User: The target is a bacterial GyrI-like small molecule binding domain-containing protein, and the binder is a nanobody.

Target sequence: MKKVDYRKDFKELYLPKETPVIINVPELPFIYVDGEGDPNKEGFQKDTELLYALSYGARMSYKWPDPPAGWYEYTVFPLEGVWDLVDKGVSHLDKDNLKYRLMIRQPDFLDRTLYEGIAAEVARKKKLQTEKAVFGSFTEGLVCQMLHKGSYDTESRSFGIMEEFCRTNGYERLEKTHREIYLSDPRKTKEEDLKTVLRFRIIKKGI

Starting nanobody: QVQLQESGGGLVQPGGSLRLSCAASGTIDDFDEMGWYRQAPGKERELVASIAGFDYLLYAESVEGRFTISRDNVKNTLYLQMNSLKPEDTAMYYCRDDYHDSWGQGTQVTVSS

Computed backbone of the complex, before any changes:
């Protein structure tokens, strides 16, 4: 059986070009954690660790005494973040004013019963508090997305390109929140080589 | 396509150490999942350790605390430091690059008194 790999099997969602595109994102299952503050600080790192521990728990569930019947081999999906501001009157450049929902997409075989078993096992084996994490589904629907190459401080340039593209094509940005899908580790990658999918929800203007 | 070449296997006494290396023929992205797998005679291939994006490390329970996975992206090399080796660690050890779906040829590790 061929391994499911998001970089090969879901390129439209995860490997866009450095030019904007409009796509429809269907309902997808996630494990997610809500948090606040500077992504360079310990809180974000701990939330990321929790999500990966749970996601790899699902990946390795075939080793259980009673493994899930629908398990298949797959590459763990990339980390995603939905970003907003804690205090809208404070600059987004103040990283302590950020709030986030960190998310990792899950395979179709993961259901609530299996998730609860994974969470219990991860809490026991990894000594992590798993109660912060939630299993649920989200539908983004119609979005504009683009690969952003560079630091997050330069994302305004890419957002500008995306918004102009949307306006020119009869769409408008629905909300100020945005999604980032991380294709590189900012702690280990030169700022100029960072790769992030930027995505925001849109609506078609009236005809 | 990435070609992978393992080295560093050999014969060692129980309690000894070995360091495995896996050289890649191309650039290894810090975000690519890479790992070490092993297959003992009569057993299925099993994950030993992996390193993925944001340095998430996964170890098999049987090796946790004894083995350490790491990578050097300047040298395009994945490592497995194996300490406190046991006879049960005897196997052919394989390197894998998940993104390219590439496997090395393997290096034999034998732990025998």
């Amino acid at each position: 059986m061929k391994k499911v790999d998001y970089r090969k099997d879901f390129k439209e969602l995860y490997l866009p070009k450095e030019t904007p595109v409009i796509i429809n994102v269907p309902e997808l299952p996630f494990i997610y954690v809500d948090g606040e503050g500077d992504p360079n600080k310990e809180g974000f790192q701990k939330d990321t660790e929790l999500l990966y521990a749970l996601s790899y728990g699902a990946r390795m569930s075939y080793k259980w005494p009673d493994p899930p019947a629908g398990w298949y081999e797959y590459t763990v999906f990339p980390l995603e973040g939905v970003w907003d501001l804690v205090d809208k009157g404070v600059s987004h450049l103040d990283k302590d004013n950020l709030k986030y929902r960190l998310m990792i997409r899950q395979p179709d075989f993961l259901d609530r019963t299996l998730y609860e078993g994974i969470a219990a096992e991860v809490a026991r084996k990894k000594k992590l508090q798993t109660e912060k994490a939630v299993f649920g589904s989200f539908t983004e629907g119609l979005v504009c997305q683009m690969l952003h190459k560079g630091s997050y401080d330069t994302e305004s340039r890419s957002f500008g390109i995306m918004e102009e593209f949307c306006r020119t094509n009869g769409y408008e940005r629905l909300e100020k929140t945005h999604r980032e899908i991380y294709l590189s580790d900012p702690r280990k990658t030169k700022e100029e080589d960072l790769k992030t999918v930027l995505r925001f929800r849109i609506i078609k203007k009236g005809i | 396509q990435v070609q992978l070449q393992e080295s560093g296997g050999g014969l060692v006494q129980p309690g000894g150490s070995l360091r495995l290396s896996c050289a890649a023929s191309g650039t290894i992205d810090d975000f690519d999942e890479m790992g070490w797998y092993r297959q003992a005679p009569g057993k299925e291939r099993e994950l030993v350790a992996s390193i993925a994006g944001f340095d998430y490390l996964l170890y098999a329970e049987s090796v946790e605390g004894r083995f350490t996975i790491s990578r050097d992206n300047v040298k395009n090399t994945l490592y497995l430091q194996m300490n406190s080796l046991k006879p049960e660690d005897t196997a052919m050890y394989y390197c894998r690059d998940d993104y390219h779906d590439s496997w090395g040829q393997g290096t034999q590790v034998t732990v025998s008194s």

What does the site look like?

Reply: It combines a helical patch, including the target's Y52, A53, Y56, R59 and M60, with loops bearing K3, R7, K8 and the stretch from L183 to T189. Aromatic and hydrophobic surface thus sits among many positive charges. Numbering runs sequentially along each chain, without an antibody scheme, and both chains have a Y56. All structures and binding effects here are inferred by computation, not observed.

User: What does D101->Y do in the nanobody's CDR3?

Reply: It is expected to neither help nor hurt. D101 has no steady partner, while the tyrosine lies against the target's K3 and hydrogen bonds to its backbone. That added contact brings no clear benefit, so the starting design remains the parent sequence, the best so far.

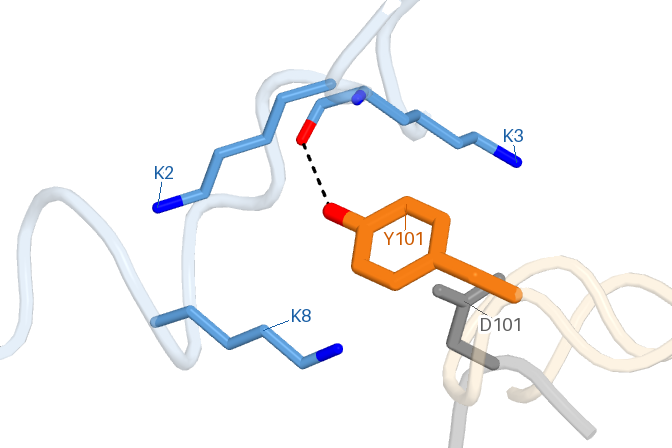
D101->Y is shown near the target's K2, K3 and K8, with the old side chain gray, the new one orange and target residues blue. Here and below, any dashes link polar atoms that lie close in one sampled model; the discussion ignores those that don't recur across predictions.

User: And F31->Y + Y56->S?

Reply: This mutant is predicted to destabilize the complex. In the parent sequence, F31 of CDR1 rests on the target's L183 and S184, and Y56 of CDR2 on the target's Y52, A53 and Y56. The mutant cannot be placed reliably, so its contacts are unknown. Losing an aromatic ring is a plausible cause, but the two mutations cannot be separated here.

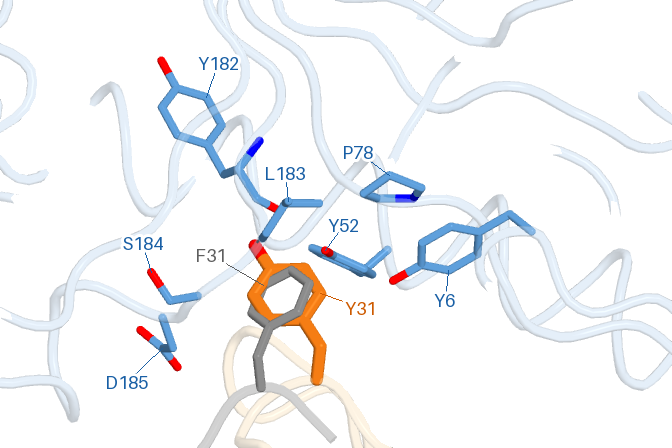
F31->Y is shown with target residues including Y182, L183, S184 and D185.

User: What about D32->E in CDR1?

Reply: Predicted binding is essentially unchanged. Either acid forms a salt bridge with the target's R7, suggesting that this pairing tolerates the extra length. Elsewhere, the binder's Y99 meets the target's D5, while its R96 comes near the like-charged target R59.

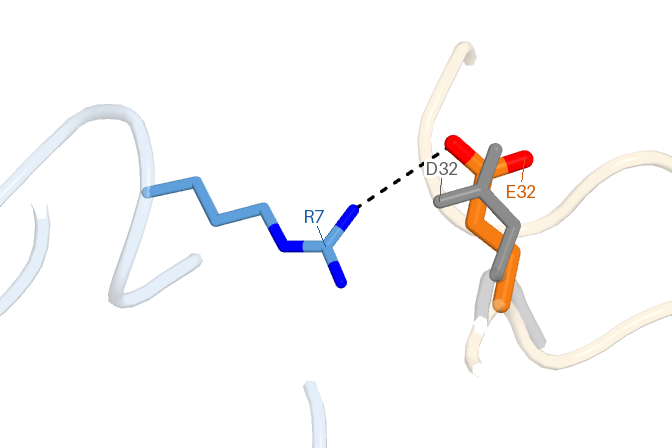
D32->E is shown beside the target's R7.

User: How does A52->V in CDR2 fare?

Reply: There is no clear predicted gain or loss. Alanine only grazes the target's Y56, whereas valine sits against both its Y52 and Y56. Other contacts appear, including a hydrogen bond from binder D30 to target T189, but the fuller interface is not enough to replace the parent sequence.

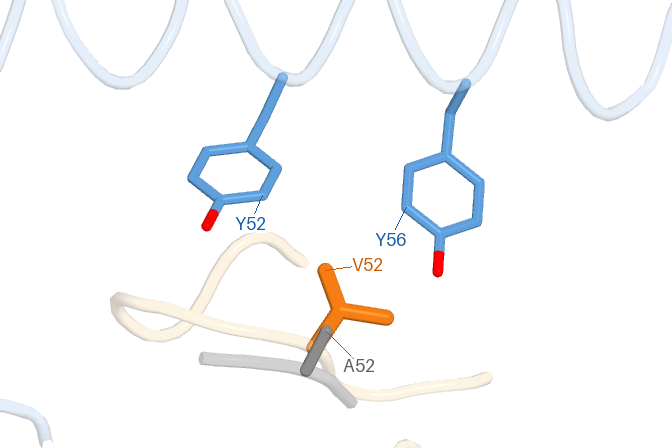
A52->V is shown with the target's Y52 and Y56.

User: What happens with the binder's Y56->G alone?

Reply: It is expected to be a weaker binder. Glycine removes the ring that covers the target's Y52, A53 and Y56, and no dependable binding arrangement emerges. This single mutation suggests that the ring helps seat CDR2 on the helix, though added backbone flexibility could also matter.

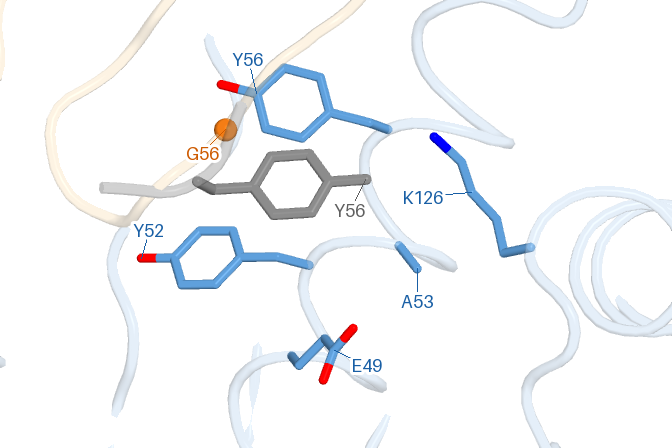
The binder's Y56->G is shown with target residues including Y52, A53 and Y56.

User: And Y56->R at the same position?

Reply: The result is a large predicted loss, again with an uncertain placement. Arginine is big, but flexible and charged, and is probably a poor substitute for a ring on this largely nonpolar patch. Size alone seems insufficient, and tyrosine stays.

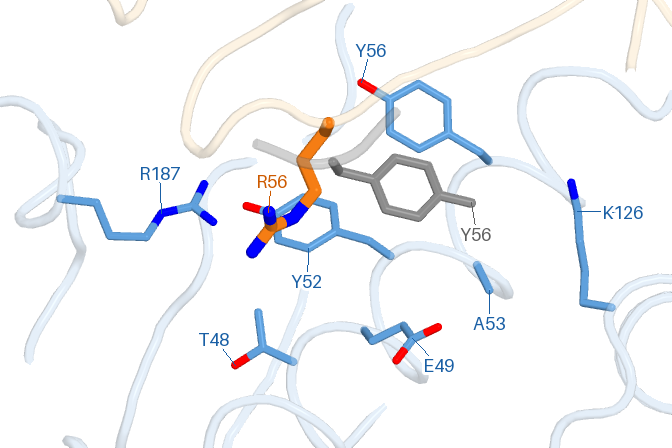
The binder's Y56->R is shown with target residues including E49, Y52, A53, Y56 and K126.

User: What does F31->W do?

Reply: The mutant is expected to bind about as well as the parent sequence. Tryptophan keeps phenylalanine's contacts with the target's L183 and S184 and extends to D185, while binder D30 hydrogen bonds to target T189. There appears to be room for a larger ring, but little reward.

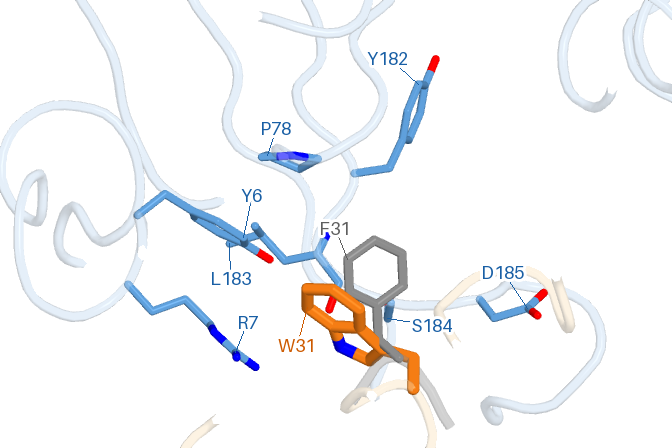
F31->W is shown with target residues including L183, S184 and D185.

User: How about G53->P in CDR2?

Reply: It is predicted to stabilize the complex greatly. Glycine just brushes the target's Y52, and proline makes only light contact with its Y52 and Y56. Farther away, binder D98 gains a salt bridge with target R7. The local contacts hardly explain so large an effect. Proline restricts the backbone, so it may hold the neighboring F54 and Y56 of the binder in a favorable shape. This mutant becomes the parent sequence.

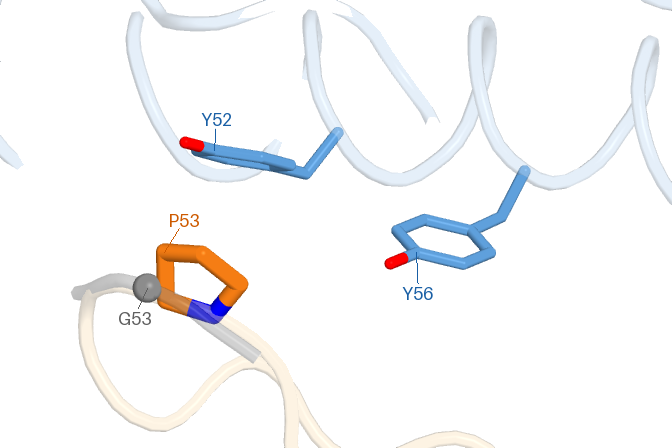
G53->P is shown with the target's Y52 and Y56.

User: On that background, what does E33->D in CDR1 do?

Reply: It is expected to hurt. E33 lies against the target's Y56, hydrogen bonds to it and forms a salt bridge with the target's R59. Aspartate keeps only the hydrogen bond. The charge is the same, so the shorter reach is the likely problem, and E33 is retained.

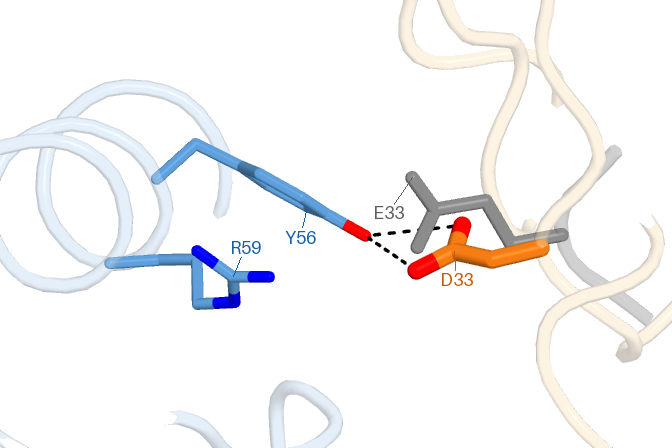
E33->D is shown with the target's Y56 and R59.

User: What about D55->T + L58->Y in CDR2?

Reply: Together they leave the predicted stability about where it was. D55 pairs with the target's K188 but also sits near its negative D185, and threonine gives up both the attraction and the repulsion. Tyrosine at 58 covers the target's Y56 and M60 as leucine does, and binder S50 gains a hydrogen bond to target Y56. The effects may offset one another, and neither mutation is kept.

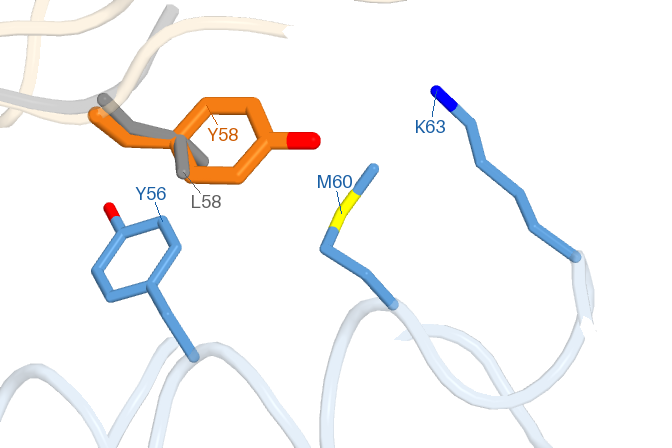
L58->Y is shown with the target's Y56, M60 and K63.

User: And D98->G in CDR3?

Reply: That is a predicted loss. Although near the target's acidic D5, D98 forms salt bridges with its K3 and R7 and a hydrogen bond with its T75. Glycine offers only a backbone hydrogen bond to K3. Binder E33 also loses its bonds to the target's Y56 and R59, so the aspartate may help position more than its own loop.

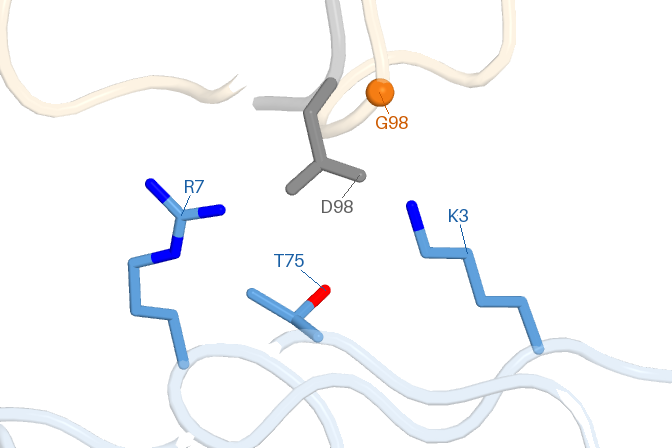
D98->G is shown with the target's K3, R7 and T75.

User: What does D101->E do?

Reply: This mutant is expected to be a stronger binder. Where aspartate finds no lasting contact, glutamate forms a salt bridge with the target's K8. The extra methylene probably brings the charge within reach, something the uncharged tyrosine could not supply. E101 joins P53 in the parent sequence.

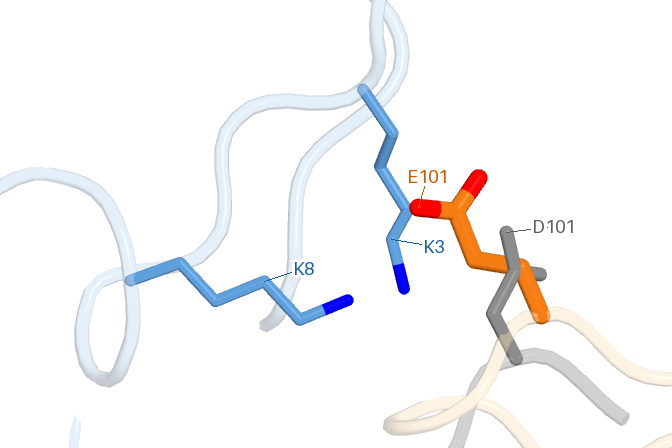
D101->E is shown with the target's K3 and K8.

User: How does F31->M + A52->G compare with that?

Reply: The pair is predicted to stabilize the complex. Methionine keeps the contacts that F31 now makes with the target's L183, S184 and D185, but not Y182. Glycine at 52 largely withdraws from the target's Y56, as does binder L58, while binder P53 settles against target Y52. A flexible methionine or extra room beside the proline might improve the fit, but neither mutation can be credited alone. Both enter the parent sequence.

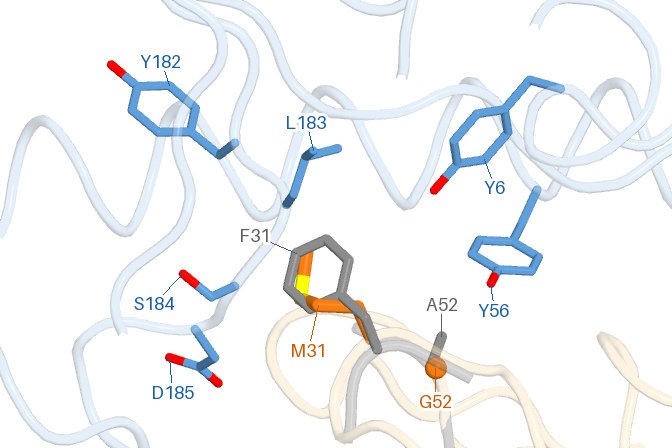
F31->M + A52->G is shown with target residues including Y56, Y182, L183, S184 and D185.

User: What about F54->L + Y56->N in CDR2?

Reply: It is expected to be a much weaker binder. F54 contacts the target's Y52, L79, D185 and P186. Leucine loses L79 and P186, though the backbone hydrogen bond to target R187 survives. Asparagine at 56 still meets the target's Y52 and Y56 but loses A53. Binder E33 also leaves target Y56 and gains a salt bridge with target K3. Smaller side chains probably fill this surface less well, though each mutation's share is unknown.

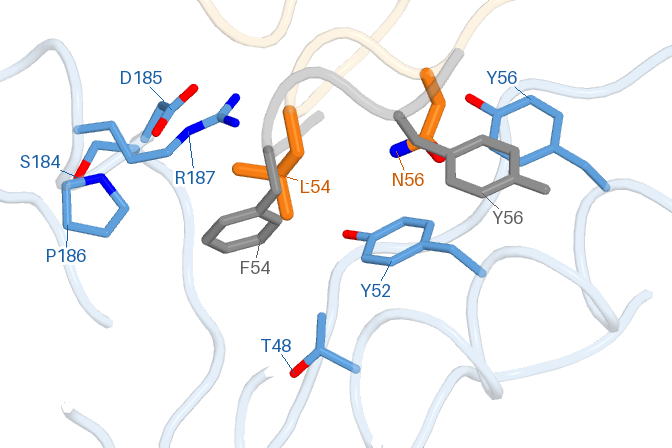
F54->L + Y56->N is shown with target residues including Y52, Y56, D185, P186 and R187.

User: And D30->K in CDR1?

Reply: The charge reversal is predicted to be roughly neutral. D30 rests against the target's K188, while lysine hydrogen bonds to that residue's backbone, and binder R71 is no longer close to its like charge. Position 30 seems tolerant of either charge, and the parent sequence stands.

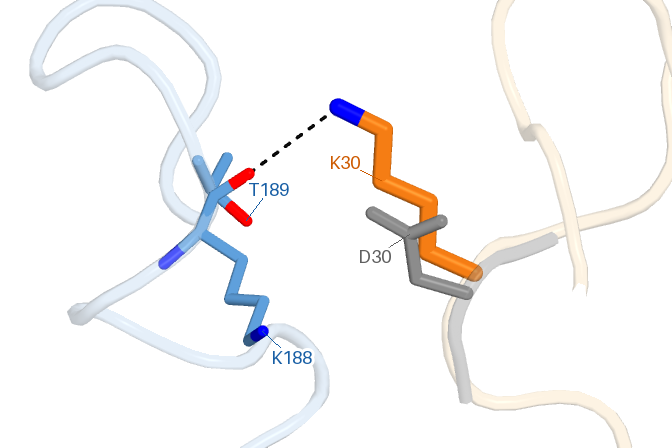
D30->K is shown with the target's K188 and T189.

User: Which design comes out best overall?

Reply: The one carrying F31->M + A52->G + G53->P + D101->E. It is expected to be a much stronger binder than the starting nanobody, and its interface is modelled with confidence.

Final sequence: QVQLQESGGGLVQPGGSLRLSCAASGTIDDMDEMGWYRQAPGKERELVASIGPFDYLLYAESVEGRFTISRDNVKNTLYLQMNSLKPEDTAMYYCRDDYHESWGQGTQVTVSS

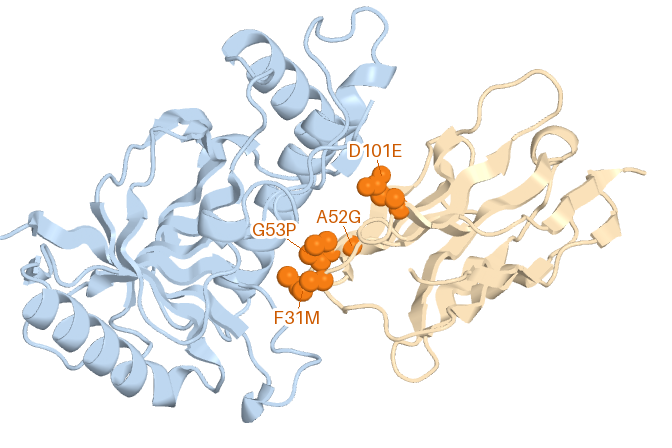
The whole final complex is shown with the target pale blue, the binder pale orange and the side chains that differ from the start as orange spheres.

User: So what does this target want from a binder?

Reply: The predictions favor an aromatic CDR2 with a constrained backbone. The binder's F54 spans the target's Y52, L79 and P186, its Y56 covers the helical patch, and proline at 53 gives the largest predicted gain. Hydrophobic residues complete the surface, with binder L47 and L58 on target M60 and binder M31 along target L183 to D185. M31 and G52 are supported only as a pair.

Around that core, the predictions favor acids that reach the target's positive charges: binder E33 to R59, D98 to K3 and R7, and E101 to K8. Binder position 32 accepts either acid opposite R7, and position 30 is permissive.

They argue against shortening E33, stripping the side chain from D98, or trading CDR2's rings for small or charged residues, most clearly at 56. Simply adding bulk at 31, 52 or 101 makes more contact without a predicted gain.